# Residue replacements in a minibinder against a nucleoside triphosphate pyrophosphatase

The target is a nucleoside triphosphate pyrophosphatase from Pseudomonadota.

Target sequence: MLRAAGLDPAVDPAGLDEHIIEVECRAAGLTTPQVAEALAAAKATLVSKRHPDALVVGADQMLELDGETLRKAKTRAAAAKVLTRLSGRAHTLISAVALARDGEVLWRHQETARLTMRHLDDAAIARYLGRAGDGVLACVGAYRLEDLGAQLFERVEGDYFTVLGLPLLAVLDRLRRLGETPPGLLL

Starting minibinder: MKKLKEDDGVFYTESEDGSLYIEIDPESGYMLLDPKGPLSEEHRRLIIDFLVEYLEEVIRRAQ

Modelled complex:
Amino acid sequence: MLRAAGLDPAVDPAGLDEHIIEVECRAAGLTTPQVAEALAAAKATLVSKRHPDALVVGADQMLELDGETLRKAKTRAAAAKVLTRLSGRAHTLISAVALARDGEVLWRHQETARLTMRHLDDAAIARYLGRAGDGVLACVGAYRLEDLGAQLFERVEGDYFTVLGLPLLAVLDRLRRLGETPPGLLL
Amino acid sequence: MKKLKEDDGVFYTESEDGSLYIEIDPESGYMLLDPKGPLSEEHRRLIIDFLVEYLEEVIRRAQ
Repeated sequence: MLRAAGLDPAVDPAGLDEHIIEVECRAAGLTTPQVAEALAAAKATLVSKRHPDALVVGADQMLELDGETLRKAKTRAAAAKVLTRLSGRAHTLISAVALARDGEVLWRHQETARLTMRHLDDAAIARYLGRAGDGVLACVGAYRLEDLGAQLFERVEGDYFTVLGLPLLAVLDRLRRLGETPPGLLL
Repeated sequence: MKKLKEDDGVFYTESEDGSLYIEIDPESGYMLLDPKGPLSEEHRRLIIDFLVEYLEEVIRRAQ
């Protein structure tokens, strides 16, 4: 089974129920980017408490189509429906990260990418899913841009690594800046 | 460059002098950086190299 790129778990291995967190965030009126940041921060703080001397980067990615958040498909049939909904339309990927140490969030960030999918008929969707395999079920949107999924898109606006589920350039920039922080302040 | 290691779905490396341990658990959705002191310039370089190597491996497995 091919693993999805980056830090987008399908289950709650960090000891979090992501669905419950999302429901609570939505009840509090949070937007999708805010939910993604909350999930990334929750993952980072939880793991950082288990490893109090470590610096932890938590991450989360969400997909929004016309204001609706789409969840990971559980079956190939559901994946086909997701791709049908995305076909010929633009959607937004929100990738969030948080940096934490010993339960304290030190930094958080989110970026978005906008992807415009080519018009896909049912046969094209079936061919894609047949060749891509079940690994795409681990991905929001039921595609992996880093492989065959690039063929699905007319336009990708945003950072390539943000699409992969980790705003890598921003994370690297923050880690680079750690060496420019006054001694003893951050670590 | 350090060789990317994997155990039970977790990717990791350690600096040659043992002063930094790095891991990514993609299933859980986190990366852990465990230095034995303030992050040095050598640590930052190892972190960057590890992330690049990890992403190359993810891409390789997706093909």

All structures and outcomes described here are computed predictions rather than measurements.

## Y30→S and L32→Y

With Y30→S and L32→Y, both in the binder's fourth strand, the design ranks lower than the start, which remains the running best. One position loses an aromatic ring and the other gains one. Neither binder can be placed reliably on the target, so contacts cannot explain the difference.

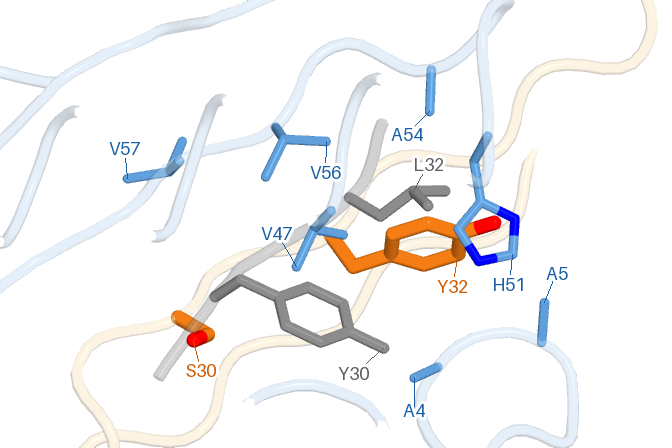
Y30→S and L32→Y, with old side chains in gray, new ones in orange and target residues, including V47, H51 and A54, in blue. Each close-up shows one of several predicted models, with close polar atoms joined by dashes; some don't hold up in repeat predictions, and the text doesn't count them.

## S28→T

The loop replacement S28→T is inferior to the start by the score. Threonine keeps the hydroxyl and adds a methyl group near the backbone, but without a dependable model of either complex the cause is unclear.

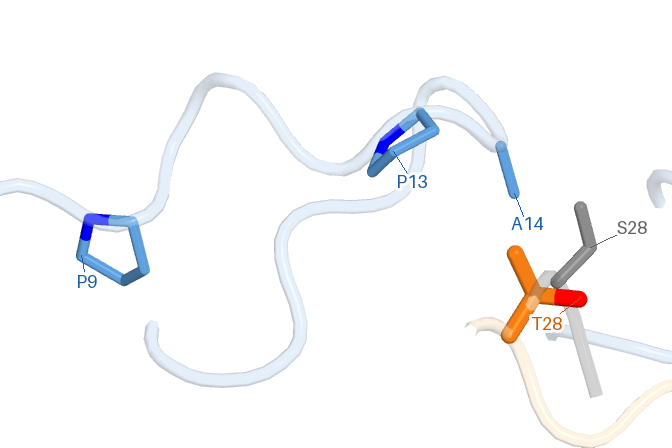
S28→T with target P9, P13 and A14.

## D34→F and R44→K

Combining D34→F in the fourth strand with R44→K in the helix leaves the ranking about level, and neither is kept. The first trades an acid for an aromatic ring, while the second conserves a positive charge. The binder's placement stays uncertain.

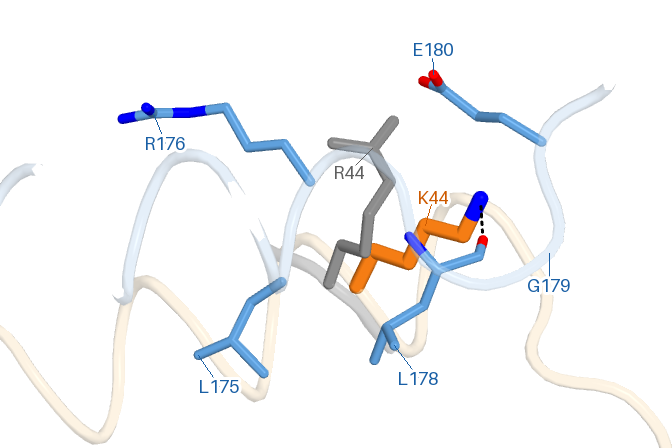
R44→K with target residues including L175, R176 and E180.

## E27→N

The design carrying E27→N ranks about the same as the start and is not carried forward. Removing this loop's negative charge does not settle where the binder sits.

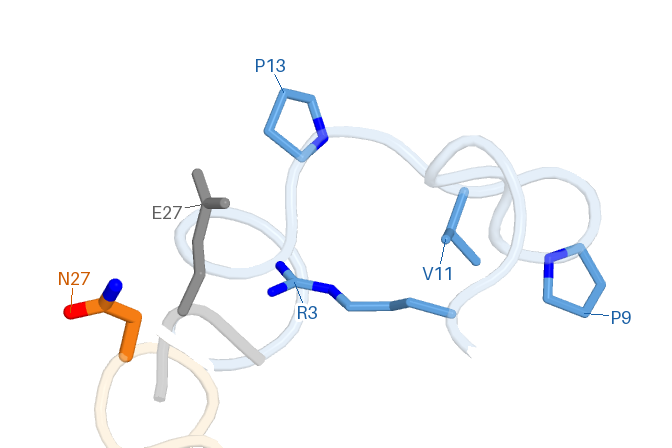
E27→N with target R3, P9, V11 and P13.

## P26→K and G29→A

Together, P26→K in the loop and G29→A in the fourth strand rank lower. Proline and glycine often shape turns, so losing them may disturb the approach to the strand. No reliable complex is available to support this inference.

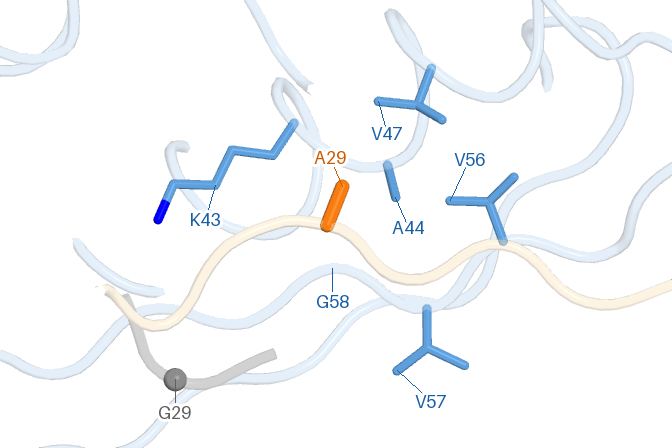
G29→A, with the old binder laid onto the new pose and target residues including K43, V47 and G58.

## I47→L

In the helix, I47→L makes no appreciable difference to the ranking. The leucine grazes target L175, whereas the isoleucine has no dependable placement. This exchange between hydrophobic isomers is not kept.

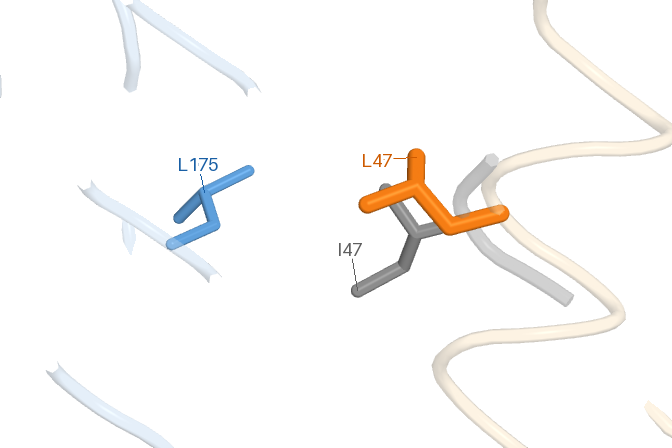
I47→L with target L175.

## L32→M and L33→Q

The fourth-strand pair L32→M and L33→Q is inferior by the score. Methionine remains hydrophobic, while glutamine makes its position polar. Neither complex is well defined, and the two effects cannot be separated.

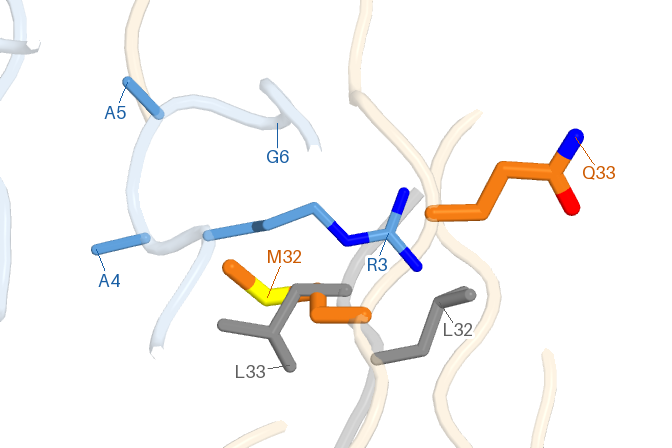
L32→M and L33→Q, with the old binder laid onto the new pose and target R3, A4, A5 and G6.

## S28→T, E41→K and L46→V

When S28→T in the loop accompanies E41→K and L46→V in the helix, the design ranks lower, again without trustworthy contacts. Since S28→T is unfavorable alone, the charge reversal and the smaller hydrophobic side chain need not be responsible.

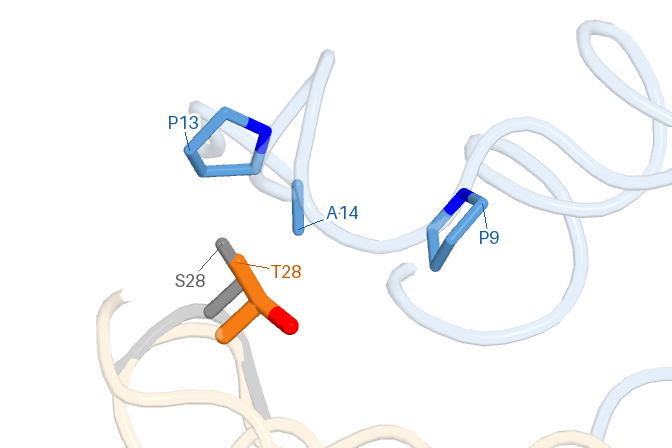
S28→T with target P9, P13 and A14.

## Y30→D

Y30→D ranks lower than the start. Aspartate is generally a poorer strand former than tyrosine and offers less surface for packing. Either property could matter, as it could for the earlier serine, but the placement is too uncertain to tell.

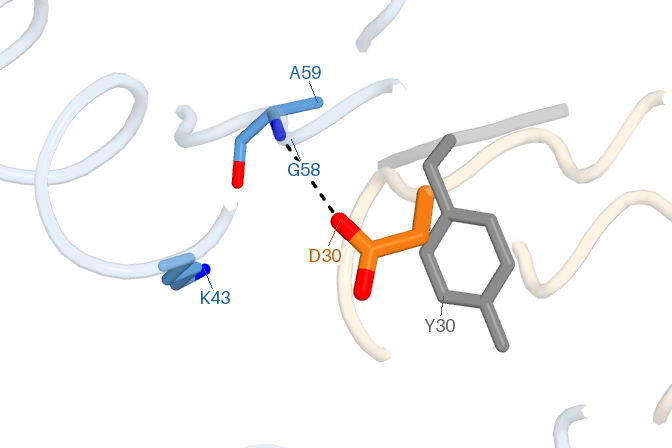
Y30→D, with the old binder laid onto the new pose and target K43, G58 and A59.

## P35→R and L55→W

A design with P35→R in the fourth strand and L55→W in the helix is inferior by the score. Both add bulk, and arginine also adds charge. With no credible contacts to compare, neither can be singled out.

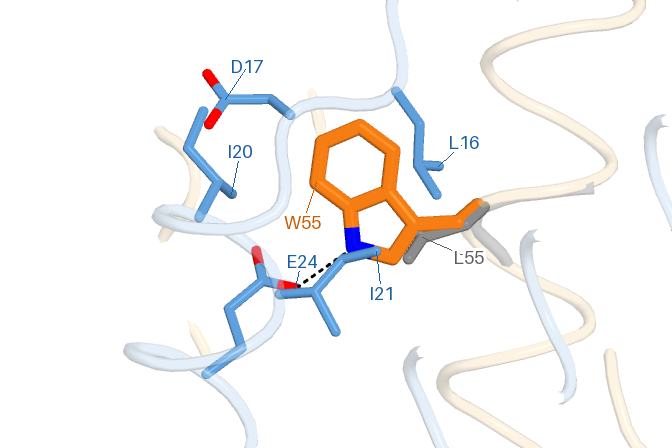
Binder L55→W, with the old binder laid onto the new pose and target residues including L16, I20 and I21.

## S28→T, D34→V and A62→R

The combination of S28→T, D34→V and A62→R ranks lower. It removes an acid from the fourth strand and adds a positive charge at the helix's end, but the complex remains unresolved. The loop threonine again confounds the result.

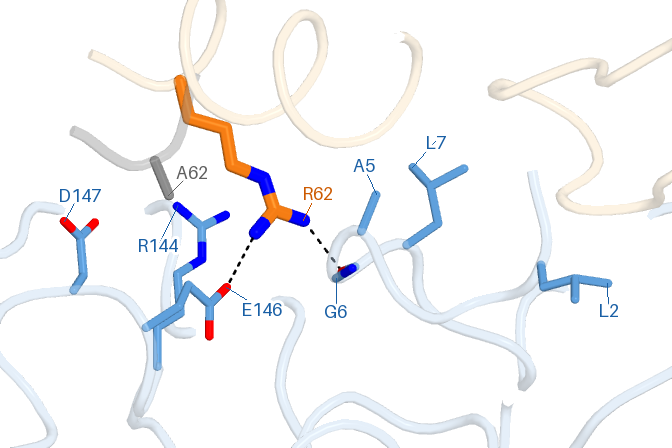
A62→R with target residues including R144, E146 and D147.

## L32→Y

On its own, L32→Y is inferior to the start by the score. The larger, more polar side chain is therefore disfavored at this strand position even without Y30→S, although no reliable contacts show why.

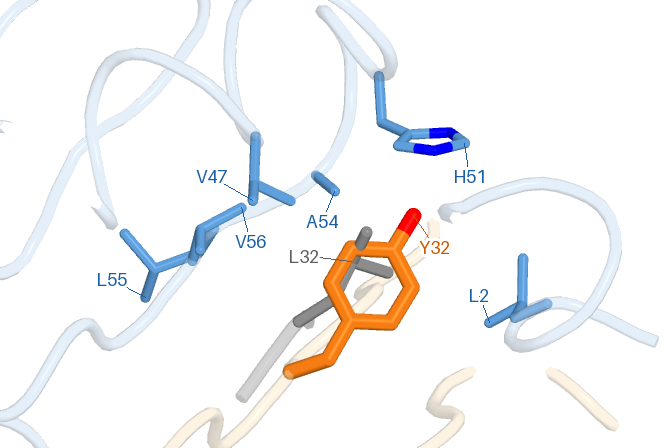
L32→Y with target residues including V47, H51 and A54.

## I48→A

The helix replacement I48→A ranks higher and becomes the running best. The binder, previously without a reliable placement, now pairs its fourth strand with a target strand through backbone hydrogen bonds. A48 itself only brushes target L172, so its own contact hardly explains the gain. Removing the bulkier isoleucine may let the helix settle against the target.

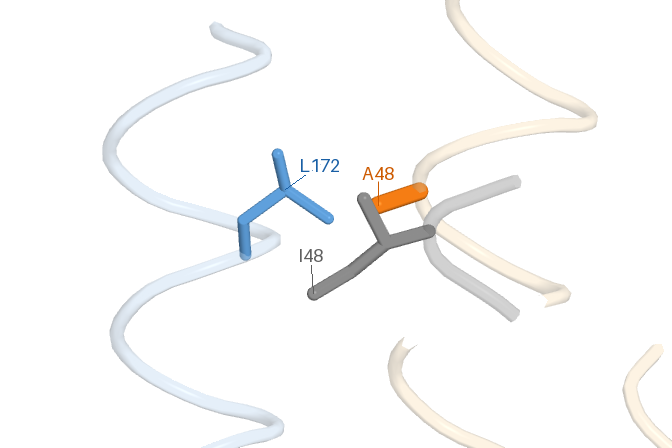
I48→A with target L172.

## D7→L, A62→H and Q63→N

Adding D7→L, A62→H and Q63→N gives a design that ranks far lower than the running best. Beforehand, D7 in the first strand skims target M1, A62 in the helix rests against target E146, and the terminal Q63 has no persistent partner. Afterwards, the defined placement is lost. Histidine may crowd the site that alanine fits, but no design tests it alone.

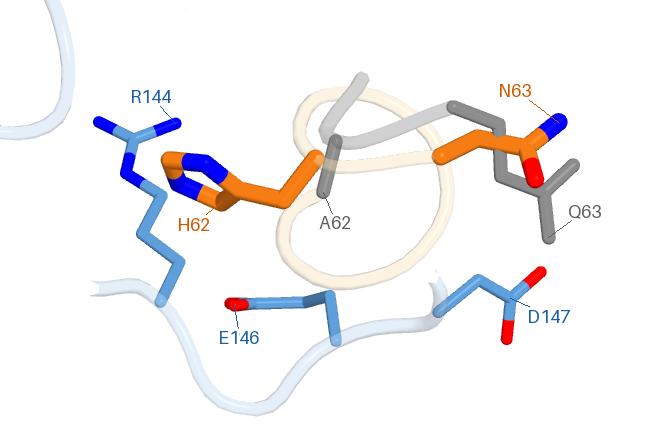
A62→H and Q63→N, with the variant laid onto the earlier design's pose and target R144, E146 and D147.

## D34→P

D34→P is far inferior by the score, leaving the I48→A design as the running best. The aspartate lies against target A54, whereas the proline design has no dependable placement. Proline lacks an amide hydrogen and restricts the backbone, so it plausibly distorts the strand that pairs with the target.

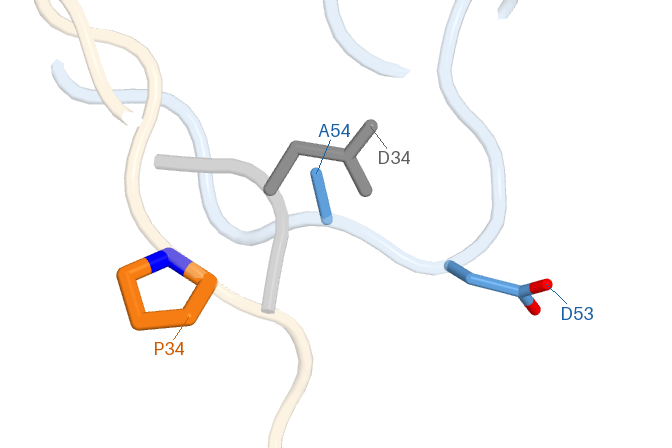
D34→P with target D53 and A54.

## M31→I, R45→K and V58→R

With M31→I in the fourth strand and R45→K and V58→R in the helix, the design ranks far higher, and all three join I48→A in the running best.

Like methionine, I31 packs against target V57 and shares a backbone hydrogen bond with it, but its branched side chain also reaches target L166. Where V58 only grazes target E146, the long, positively charged R58 forms a salt bridge with that acid. It also lies against target L164 and hydrogen bonds to its backbone. Position 45 has no lasting target contact before or after.

The gain comes despite lost packing of binder L39 on target L55 and of binder L51 on target L172. The new contacts suggest contributions from R58 and I31, although neither is tested separately.

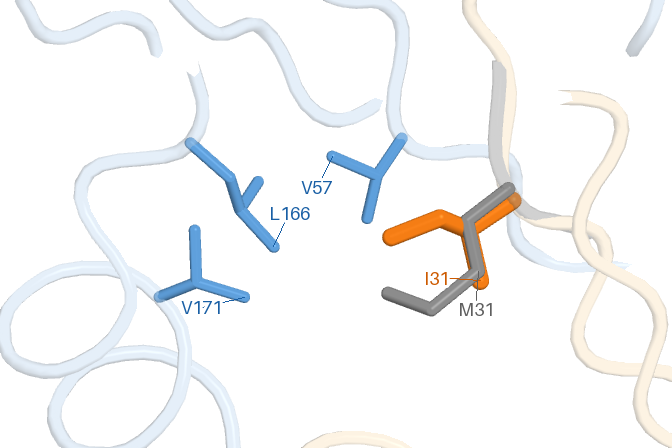
M31→I with target V57, L166 and V171.

## L55→F

L55→F in the binder's helix is superior by the score and enters the running best. Leucine contacts target F161 and L168. Phenylalanine keeps both and adds target L164 and L166, while binder L33 loses its packing against target L175. The ring appears to fill this hydrophobic patch more completely. The earlier tryptophan came with P35→R in a binder without a defined placement, so it sets no clear limit on size.

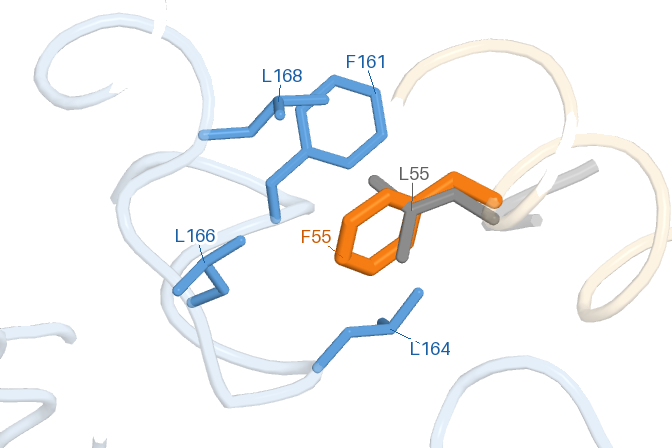
Binder L55→F with target F161, L164, L166 and L168.

## S28→E and L33→I

Pairing S28→E in the loop with L33→I in the fourth strand gives a design that ranks higher, and both are kept. The contacts do not explain the gain: position 28 still only brushes target K43, and position 33 retains its backbone hydrogen bond and packing with target L55. Glutamate may complement the lysine's charge, as threonine could not, and isoleucine generally favors strands, but neither effect is isolated.

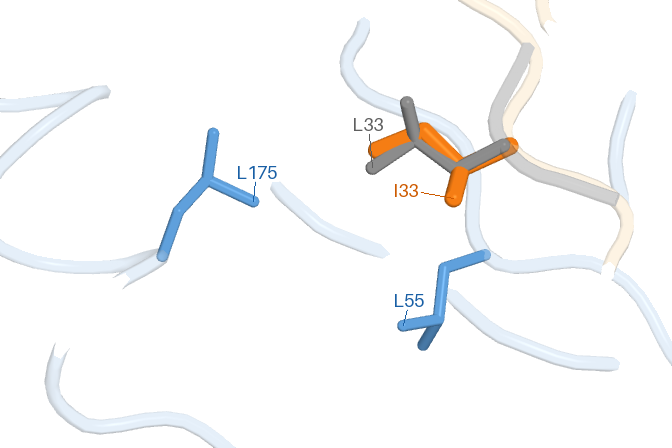
L33→I with target L55 and L175.

## The resulting binder and its interface

The best design overall ranks far higher than the start and has a confidently predicted interface. It carries S28→E, M31→I, L33→I, R45→K, I48→A, L55→F and V58→R.

Final sequence: MKKLKEDDGVFYTESEDGSLYIEIDPEEGYILIDPKGPLSEEHRKLIADFLVEYFEERIRRAQ

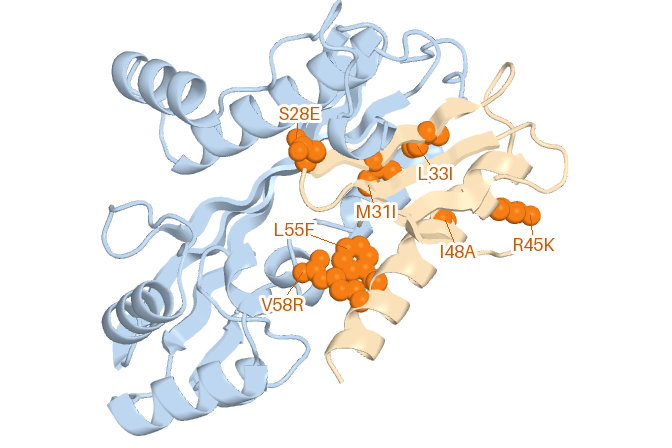
The whole final complex, with the target in pale blue, the binder in pale orange and side chains that differ from the start as orange spheres.

The predictions favor a binder that pairs a strand with the target, with backbone hydrogen bonds from binder G29, I31 and I33 to target A59, V57 and L55, respectively. Branched hydrophobic side chains suit positions 31 and 33. Alongside them, the binder's aromatic Y30 covers target V47, and its aliphatic L32 meets target H51 and A54. Target R3 provides a further anchor through a salt bridge with binder D25, packing with V10 and a hydrogen bond to the backbone of D8.

On the helix, the predictions favor hydrophobic residues at 47 and 51 against target L175 and L168, a small residue at 48, and phenylalanine at 55 for the patch around target F161 and L166. The best design also offers target E146 an arginine at 58 and keeps a compact alanine at 62.

The clearest choices to avoid are proline at binder position 34 and, at least in the starting sequence, threonine at 28, aspartate at 30 and tyrosine at 32. Bulky residues at 62 also appear disfavored, though they occur only alongside other replacements.